Mutating a Nanobody Against the IS66 Accessory Protein TnpB

The target is TnpB, an accessory protein of IS66 family insertion sequence elements, or possibly one domain of it.

Target sequence: MEPWIMLFNSFSGLHVYLYRQPTDMRKSFEGLSGIVSSALDANPLSGDVFVFLNKRRDRIKLMLWDRDGFWIFYKRLEKGTFQLPAIDSSMDAVELSYDMLWLMIAGIDSNFIKRRPRYVLKNGTTC

Starting nanobody (VHH): QVQLVESGGGLVQPGRSLRLSCAASGYDLSTGYVAWYRQAPGKQRELVASIYRGGRTKYADSVKGRFTISRDNGKNTVYLQMNSLKPEDTAVYYCNVGIGTYWGQGTQVTVSS

The predicted pose of the binder on its target:
Amino acid sequence: MEPWIMLFNSFSGLHVYLYRQPTDMRKSFEGLSGIVSSALDANPLSGDVFVFLNKRRDRIKLMLWDRDGFWIFYKRLEKGTFQLPAIDSSMDAVELSYDMLWLMIAGIDSNFIKRRPRYVLKNGTTC
Amino acid sequence: QVQLVESGGGLVQPGRSLRLSCAASGYDLSTGYVAWYRQAPGKQRELVASIYRGGRTKYADSVKGRFTISRDNGKNTVYLQMNSLKPEDTAVYYCNVGIGTYWGQGTQVTVSS
């Protein structure tokens, strides 16, 4: 089982917010929490996933509060970059669906993906 | 599609109350960050109140003690109860989810004698 597949399955019920400004990857728990609270006016303790990319977009951090502490998941690409989604937002963040986060991490350009129909329960939101 | 519809705005006298509603389709308001923003003519849009997963709330200093944000998960609706309205509360009020990702069309609140 791929470790990042296990991680993303845990995220399926959470909101994912991508910070759109380049982030210095030397920032850790305090620095990233500061971005969430001051720049996004959001709650870093909400349990939701906050995503940060460096300027070159070859490094990504995912941060979330889990019960009694923060997790940071950090990946460096040895080749290539993460593709920012083409989503218009009036603020420094954009909410990603779980599927969009997965595609970005996997290196799949979402602009060339066509979703096929799937059954959806009345209260099932796939975003 | 995510759609947000604000309602409850209007013209009221100072000191009176209004309750704004934001109804959502295609987005579950009970699990997300939901905020009310307002924008007066010629001014930048400003945060008024927010409610987070778990029910924690935050308010702008200018509205603390007068405004209350709440949510009704059964109706997928978020409310802004605005008491003791002042002329400086005059603005278009917007519902926002996804930290700027989705916005409603806004509802006008005018506080004037």
């Amino acid at each position: 089982m791929e470790p990042w597949i296990m991680l993303f399955n845990s995220f399926s019920g959470l909101h994912v917010y991508l910070y759109r400004q380049p982030t210095d990857m030397r920032k850790s728990f305090e620095g990233l929490s500061g971005i969430v609270s001051s720049a996004l006016d959001a709650n870093p303790l909400s349990g939701d996933v906050f995503v940060f990319l460096n300027k070159r977009r070859d490094r990504i951090k995912l941060m979330l509060w889990d019960r009694d502490g923060f997790w940071i998941f950090y990946k460096r690409l040895e080749k290539g970059t993460f593709q920012l989604p083409a989503i218009d937002s009036s603020m420094d963040a954009v909410e990603l669906s779980y599927d969009m986060l997965w595609l970005m991490i996997a290196g799949i350009d979402s602009n060339f993906i066509k979703r096929r129909p799937r059954y959806v329960l009345k209260n099932g939101t796939t975003c | 599609q995510v759609q947000l519809v604000e309602s409850g705005g209007g013209l009221v006298q100072p000191g009176r109350s209004l309750r704004l509603s934001c109804a959502a389709s295609g987005y579950d308001l009970s699990t997300g960050y939901v905020a009310w923003y307002r924008q007066a003519p010629g001014k930048q849009r400003e945060l008024v109140a927010s409610i987070y997963r778990g029910g924690r709330t935050k308010y702008a200093d200018s509205v603390k003690g007068r405004f209350t944000i709440s949510r009704d998960n059964g109706k997928n609706t978020v409310y802004l109860q605005m008491n003791s309205l002042k002329p400086e509360d005059t603005a278009v009020y917007y519902c926002n989810v996804g930290i700027g990702t989705y916005w409603g069309q806004g509802t006008q609140v005018t506080v004037s004698s």

Numbering is sequential along each chain and follows no antibody scheme. The target site combines loop residues (His15, Asp41, Ala42, Asn43, Asp48 and Ser89 to Met91) with helix residue Leu40 and strand residues Tyr17, Ala93 and Glu95. The binder starts with its CDR1 loop against His15, CDR2 along Asp41 to Asp48, and CDR3 over Tyr17 and Leu40. No experiment stands behind the structures or outcomes here; all are computed predictions.

Problem, round 1. If binder arginine 53 is mutated to glutamine, does predicted binding suffer?

Solution. Yes, it suffers greatly. In CDR2, Arg53 forms a salt bridge with target Asp48 and a hydrogen bond to the backbone of target Gly13. The variant cannot be placed reliably, perhaps because a shorter, neutral side chain cannot supply both links. The starting design stays.

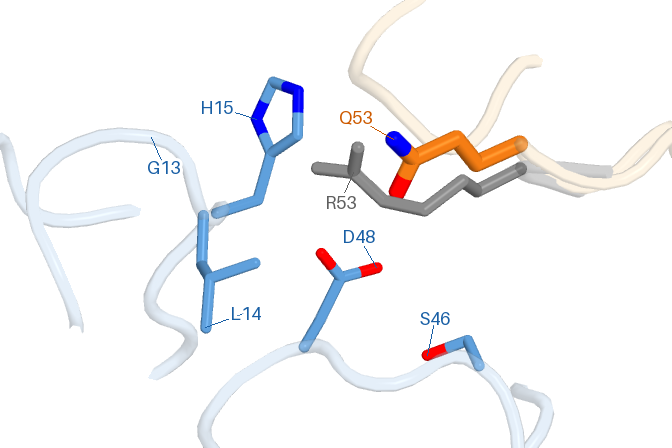
Arginine 53 to glutamine, overlaid on the earlier pose, with the old side chain gray, the new one orange, and target Gly13, His15 and Asp48 blue. Only one of the repeated predictions is pictured each time, with dashes for its possible hydrogen bonds; the text follows the consensus of the predictions, so the two can differ.

Problem, round 2. Does threonine 31 to serine, with glycine 32 to threonine, enhance binding?

Solution. No, predicted binding falls sharply, and the pair is dropped. Both original CDR1 residues hydrogen bond to target His15 through their backbones, and Thr31 adds a side-chain bond. No dependable pose emerges afterward. A branched residue at 32 may distort the loop, but the two effects cannot be separated.

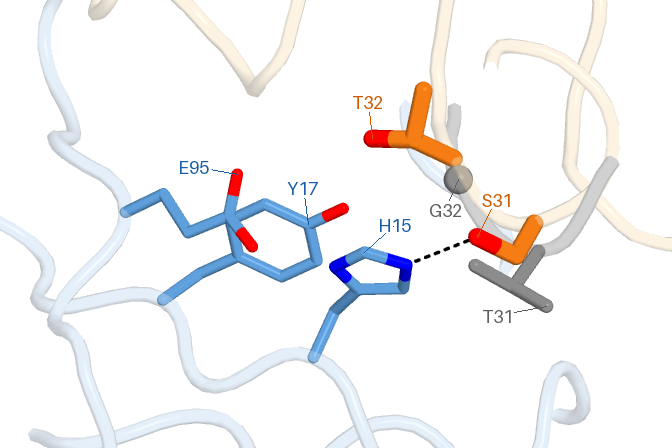
Threonine 31 to serine and glycine 32 to threonine, with target His15, Tyr17 and Glu95.

Problem, round 3. Is glycine 26 to arginine, with arginine 53 to glutamine, a help, a hindrance, or neither?

Solution. A large predicted hindrance, so neither is kept. Gly26 in CDR1 only grazes target Thr125. The variant has no settled placement, and round 1 suggests that losing Arg53 is enough to explain this.

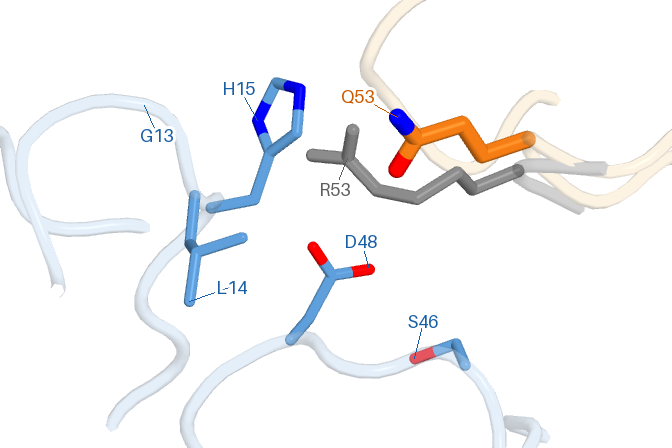
Arginine 53 to glutamine, overlaid on the earlier pose near target Gly13 and Asp48.

Problem, round 4. Would mutating glycine 100 to tyrosine make binding suffer?

Solution. Yes, severely, in the prediction. The backbone of Gly100 in CDR3 hydrogen bonds to target Ser89, and with tyrosine the pose becomes uncertain. The loop may need glycine's small size or flexibility, and Gly100 stays.

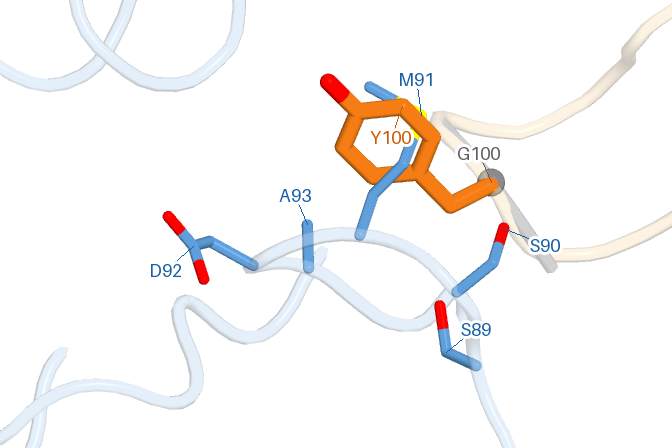
Glycine 100 to tyrosine, overlaid on the earlier pose near target Ser89 to Ala93.

Problem, round 5. Does tyrosine 33 to arginine, with tyrosine 52 to aspartate, enhance binding?

Solution. Yes, predicted binding improves, making this the best design so far. Tyr33 in CDR1 hardly reaches target Tyr17 and Asp41, whereas Arg33 hydrogen bonds to the Asp41 backbone and rests on Ala42. In CDR2, Tyr52 lies against target Ala42 and Asn43, while Asp52 hydrogen bonds to Asn43 and touches Ser46. Binder Tyr37 also gains a bond to target Asp41. This polar loop seems to favor hydrogen-bonding partners, though this round credits only the pair.

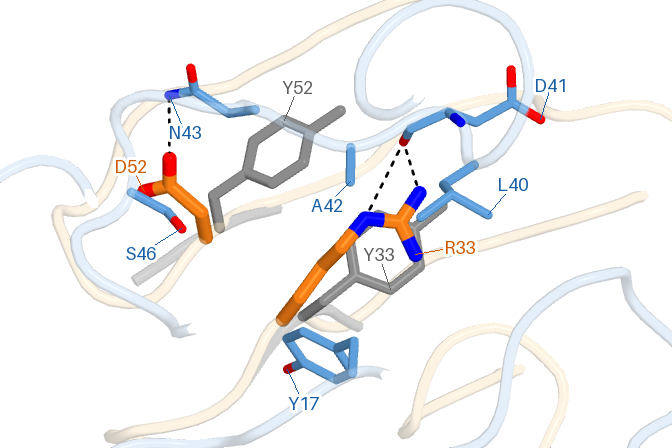
Tyrosine 33 to arginine and tyrosine 52 to aspartate, with target Asp41, Ala42, Asn43 and Ser46.

Problem, round 6. What is your verdict on glycine 32 to serine: help, hindrance, or neither?

Solution. A predicted help, and it is carried forward. Ser32 gives up the backbone bond to target His15 and only brushes His15 and Tyr17, while binder Tyr27 loses its hold on target His15 and Glu95. However, binder Ile99 gains packing against target Ala42 and Phe50, and framework Arg45 bonds to the backbone of target Ser90. The benefit probably arises indirectly, through these contacts.

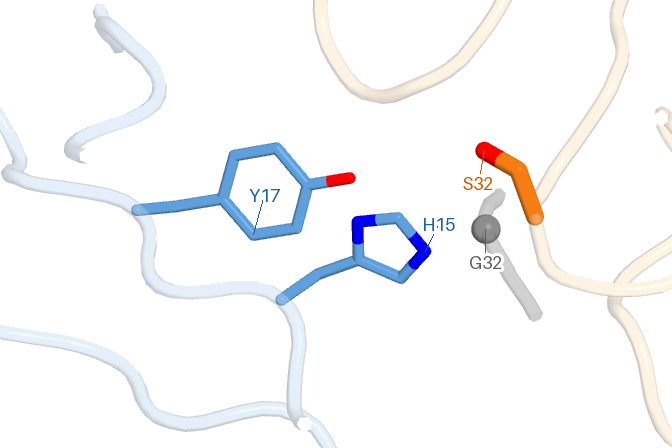
Glycine 32 to serine, with target His15 and Tyr17.

Problem, round 7. If glycine 26 is mutated to arginine on its own, does binding suffer?

Solution. No, predicted binding holds about steady. Gly26 skims target Gly124, and arginine finds no lasting partner at this edge of the interface. The mutation is not kept.

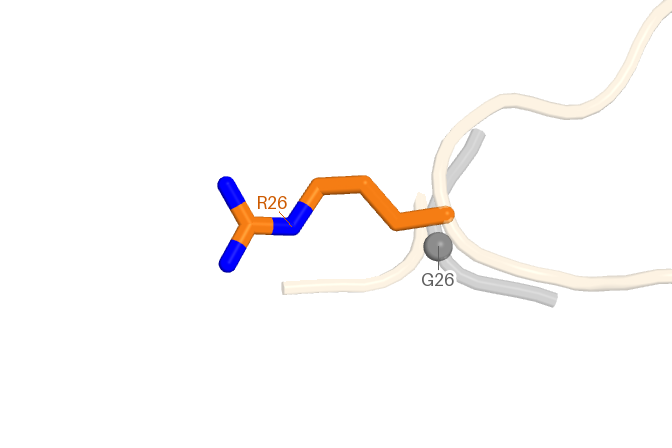
Glycine 26 to arginine, with no target residue near enough to draw.

Problem, round 8. Does arginine 53 to glutamine enhance binding in the best design so far?

Solution. Yes, predicted binding improves, and Gln53 is kept. By now Arg53 has only its salt bridge with target Asp48, which glutamine replaces with a hydrogen bond. Unlike in round 1, there is no bond to target Gly13 to lose, and the mutations kept since may support the pose. The same mutation can fare very differently in new surroundings.

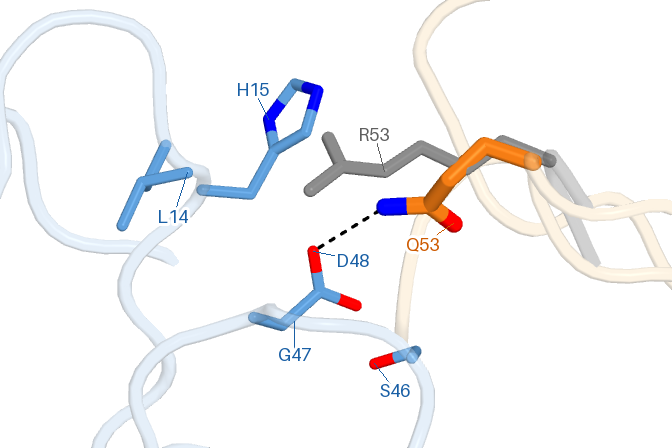
Arginine 53 to glutamine, with target His15, Ser46 and Asp48.

Problem, round 9. Is arginine 56 to histidine, with isoleucine 99 to tyrosine, a help, a hindrance, or neither?

Solution. A major predicted hindrance, and both are discarded. Arg56 in CDR2 bonds to the backbone of target Leu45, whereas histidine merely grazes Asn43. Ile99 in CDR3 nestles among target Tyr17, Leu40, Ala42, Phe50 and Met91. Tyrosine retains Tyr17 and Ala42 and adds a backbone bond to Ser89, while binder Tyr37 and Lys58 lose their hydrogen bonds. The ring may fit this hydrophobic patch poorly, but either mutation could be responsible.

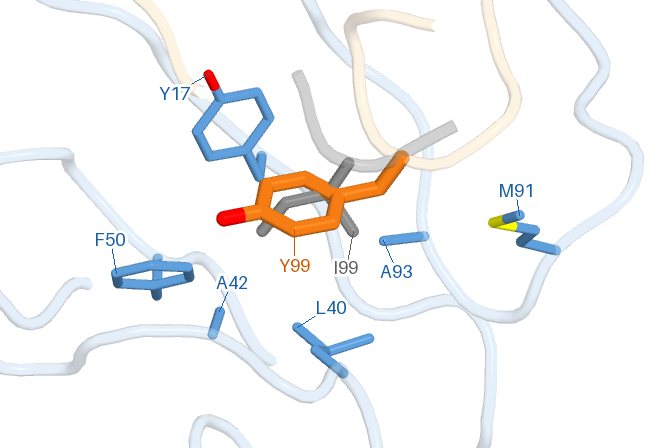
Isoleucine 99 to tyrosine, with target Tyr17, Leu40, Ala42, Phe50 and Met91.

Problem, round 10. Would mutating aspartate 52 to tyrosine make binding suffer?

Solution. Yes, predicted binding weakens, so Asp52 stays. Tyrosine trades the hydrogen bond to target Asn43 for one to Asp41, and lies against Asp41 and Ala42. Binder Tyr27 and Thr31 gain bonds to target His15, but binder Arg33 loses target Ala42, and binder Tyr37 loses target Asp41 and Met91. The ring may be competing with its neighbors.

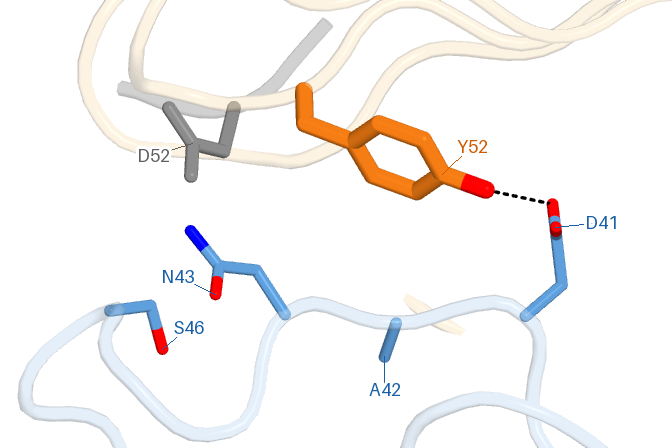
Aspartate 52 to tyrosine, with target Asp41, Ala42 and Asn43.

Problem, round 11. Does serine 32 to tyrosine, with asparagine 96 to serine, enhance binding?

Solution. No, it greatly reduces predicted binding and is set aside. Ser32 now rests on target His15, and tyrosine reaches Glu95 as well. Position 96 in CDR3 loses its faint touch on target Met91. The pose shifts, parting binder Tyr37 from target Asp41 and binder Ile99 from Met91. Bulk at 32 is a plausible but unproven cause.

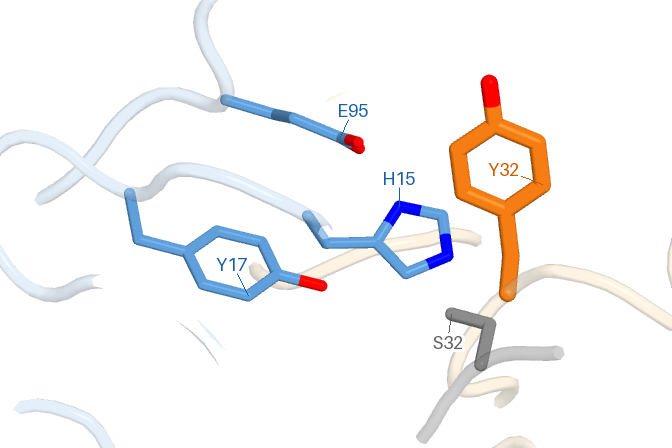
Serine 32 to tyrosine, with target His15, Tyr17 and Glu95.

Problem, round 12. How would you judge threonine 101 to lysine: help, hindrance, or neither?

Solution. A large hindrance to predicted binding, so threonine remains. Thr101 in CDR3 lies against target Glu95 and hydrogen bonds to it. Lysine keeps the packing and forms a salt bridge, but binder Ile99 loses target Phe50. A new charge pair may not repay disturbed hydrophobic packing, though the contacts hardly explain so large a drop.

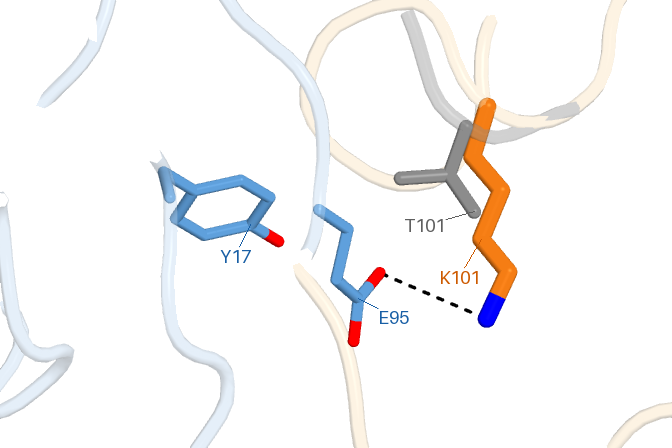
Threonine 101 to lysine, with target Tyr17 and Glu95.

Problem, round 13. If glutamine 53 is mutated to leucine and threonine 101 to asparagine, does binding suffer?

Solution. Yes, predicted binding is far worse, and the pair is rejected. The hydrogen bonds to target Asp48 and Glu95 disappear and the binder sits differently, with Leu53 against target Asp41, Ala42 and Asn43, and Asn101 against target Met91. Leucine's side chain cannot hydrogen bond, and losing both polar links may release the original pose.

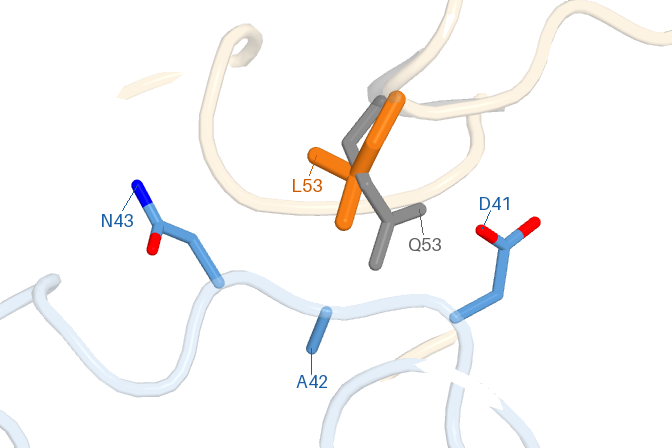
Glutamine 53 to leucine, with the old binder overlaid on the new pose near target Asp41, Ala42 and Asn43.

Problem, round 14. Does serine 32 to phenylalanine, with glycine 98 to isoleucine, enhance binding?

Solution. No, predicted binding drops steeply, and neither is retained. Ser32 sits against target His15, and Gly98 in CDR3 lightly meets target Tyr17. The variant has no trustworthy pose, possibly because large side chains lack room here.

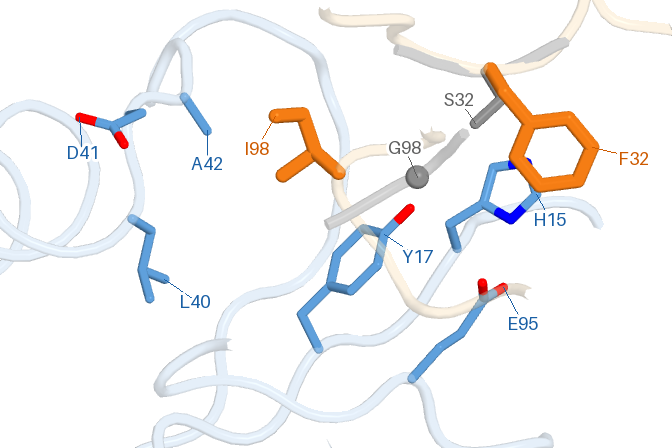
Serine 32 to phenylalanine and glycine 98 to isoleucine, overlaid on the earlier pose near target His15, Tyr17 and Leu40.

Problem, round 15. Is glycine 98 to serine, with glycine 100 to aspartate, a help, a hindrance, or neither?

Solution. A severe predicted hindrance, so both glycines stay. They scarcely contact target Tyr17 and Met91, respectively, yet without them the binder cannot be positioned with confidence. They may let CDR3 bend to present Ile99.

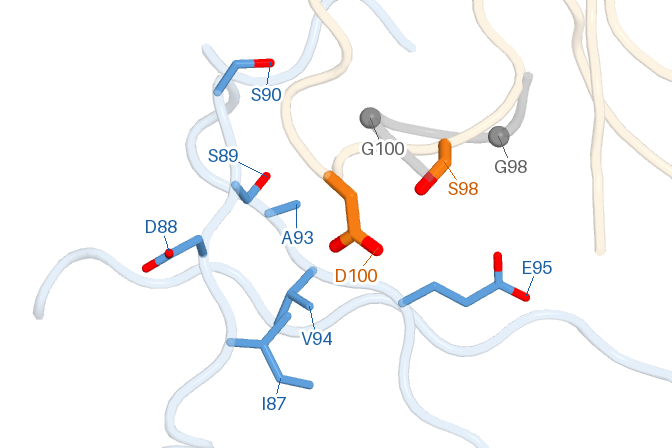
Glycine 98 to serine and glycine 100 to aspartate, overlaid on the earlier pose near target Asp88, Ser89 and Glu95.

Problem, round 16. Would mutating glycine 98 to glutamine make binding suffer?

Solution. Yes, predicted binding suffers heavily, and the mutation is dropped. Glycine's light touch on target Tyr17 gives way to an unresolved pose. This single change isolates position 98, suggesting a need for little bulk or a flexible backbone.

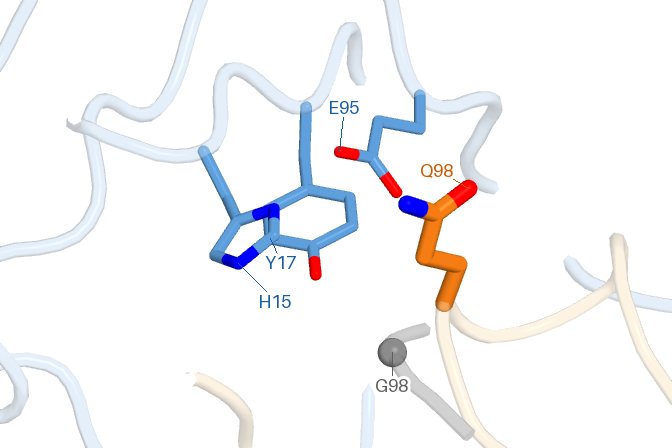
Glycine 98 to glutamine, overlaid on the earlier pose near target His15, Tyr17 and Glu95.

Problem, round 17. Does isoleucine 99 to glutamate enhance binding?

Solution. No, predicted binding is much weaker, so Ile99 stays. Isoleucine fills the patch around target Tyr17, Leu40 and Phe50, and glutamate yields no convincing pose. Burying a negative charge among hydrophobic residues is probably costly.

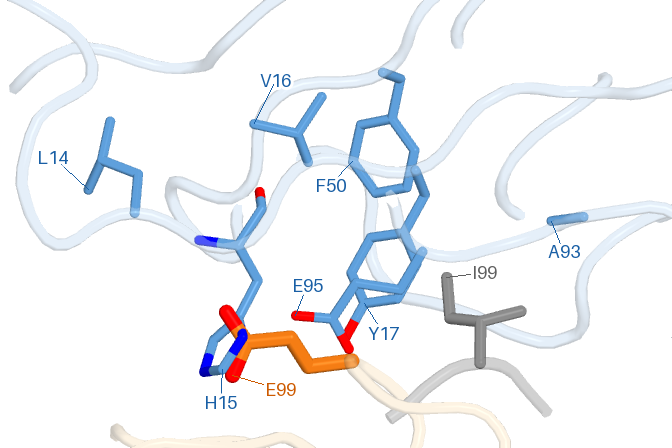
Isoleucine 99 to glutamate, overlaid on the earlier pose near target Tyr17, Phe50 and Glu95.

Problem, round 18. What is your verdict on arginine 33 to tyrosine: help, hindrance, or neither?

Solution. A large predicted hindrance, and Arg33 remains. Both residues bond to the backbone of target Asp41 and rest on Ala42, so local contacts do not explain it. Although binder Tyr27 regains contacts, Gln53, Arg56 and Lys58 lose their bonds to target Asp48, Leu45 and Ser37, respectively. Arginine may help keep CDR2 seated.

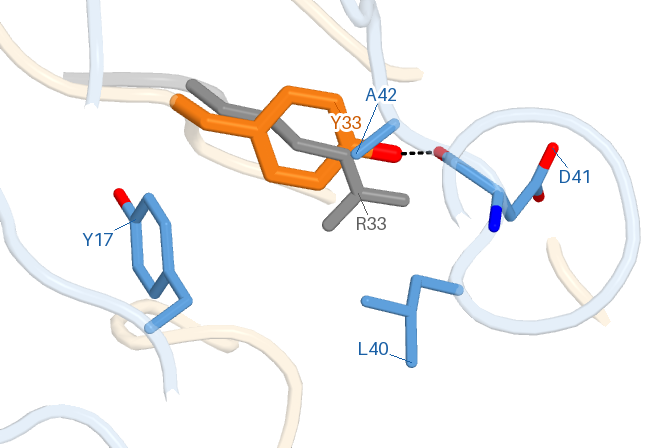
Arginine 33 to tyrosine, with target Tyr17, Asp41 and Ala42.

Problem, round 19. If glycine 26 is mutated to arginine and arginine 56 to tyrosine, does binding suffer?

Solution. No, predicted binding actually improves, and both are kept. Gly26 has no lasting contact, and Arg26 only brushes target Lys122 and Gly124. Position 56 exchanges a bond to the backbone of target Leu45 for ring packing against Asn43. Round 7 makes Tyr56 the likelier contributor, but it is never tested alone.

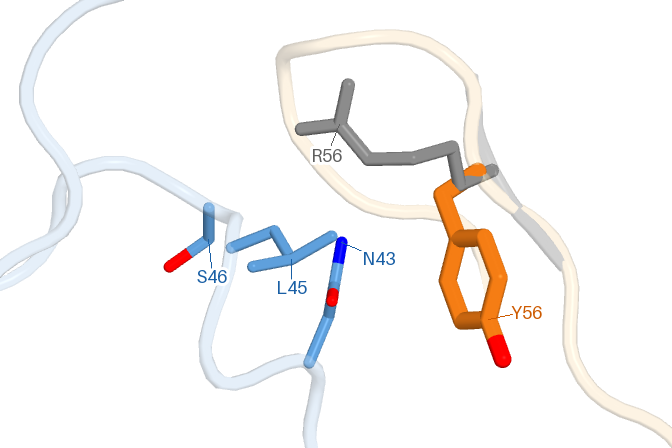
Arginine 56 to tyrosine, with target Asn43, Leu45 and Ser46.

The round 19 design is the best overall, with a confidently modelled interface and far better predicted binding than the start. It carries Arg26, Ser32, Arg33, Asp52, Gln53 and Tyr56.

Final sequence: QVQLVESGGGLVQPGRSLRLSCAASRYDLSTSRVAWYRQAPGKQRELVASIDQGGYTKYADSVKGRFTISRDNGKNTVYLQMNSLKPEDTAVYYCNVGIGTYWGQGTQVTVSS

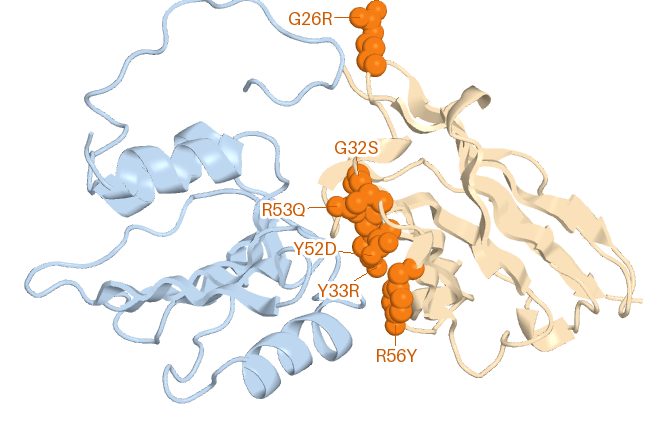
The final complex, with the target pale blue, the binder pale orange, and side chains that differ from the start as orange spheres.

The predictions favor a binder with a hydrophobic anchor surrounded by polar contacts. Ile99 occupies the patch formed by target Tyr17, Leu40, Ala42, Phe50 and Met91. Glycines flank it, and the small hydroxyl side chain of Thr101 bonds to target Glu95. Along the target loop from Asp41 to Asp48, they favor hydrogen bonds from binder Arg33, Asp52 and, once the surrounding mutations are present, Gln53, with Tyr56 packing alongside. Binder Thr31 and a small Ser32 meet target His15. Unchanged residues complete the modelled interface: Tyr37 and Leu47 at target Asp41, Lys58 at target Ser37, and Arg45 and Trp103 at target Ser90.

The predictions disfavor replacing the glycines at 98 and 100, placing glutamate at 99 or lysine at 101, and restoring tyrosine at 33 or 52. Bulky residues at 32, leucine at 53 and tyrosine at 99 also look risky, though that evidence comes only from paired mutations.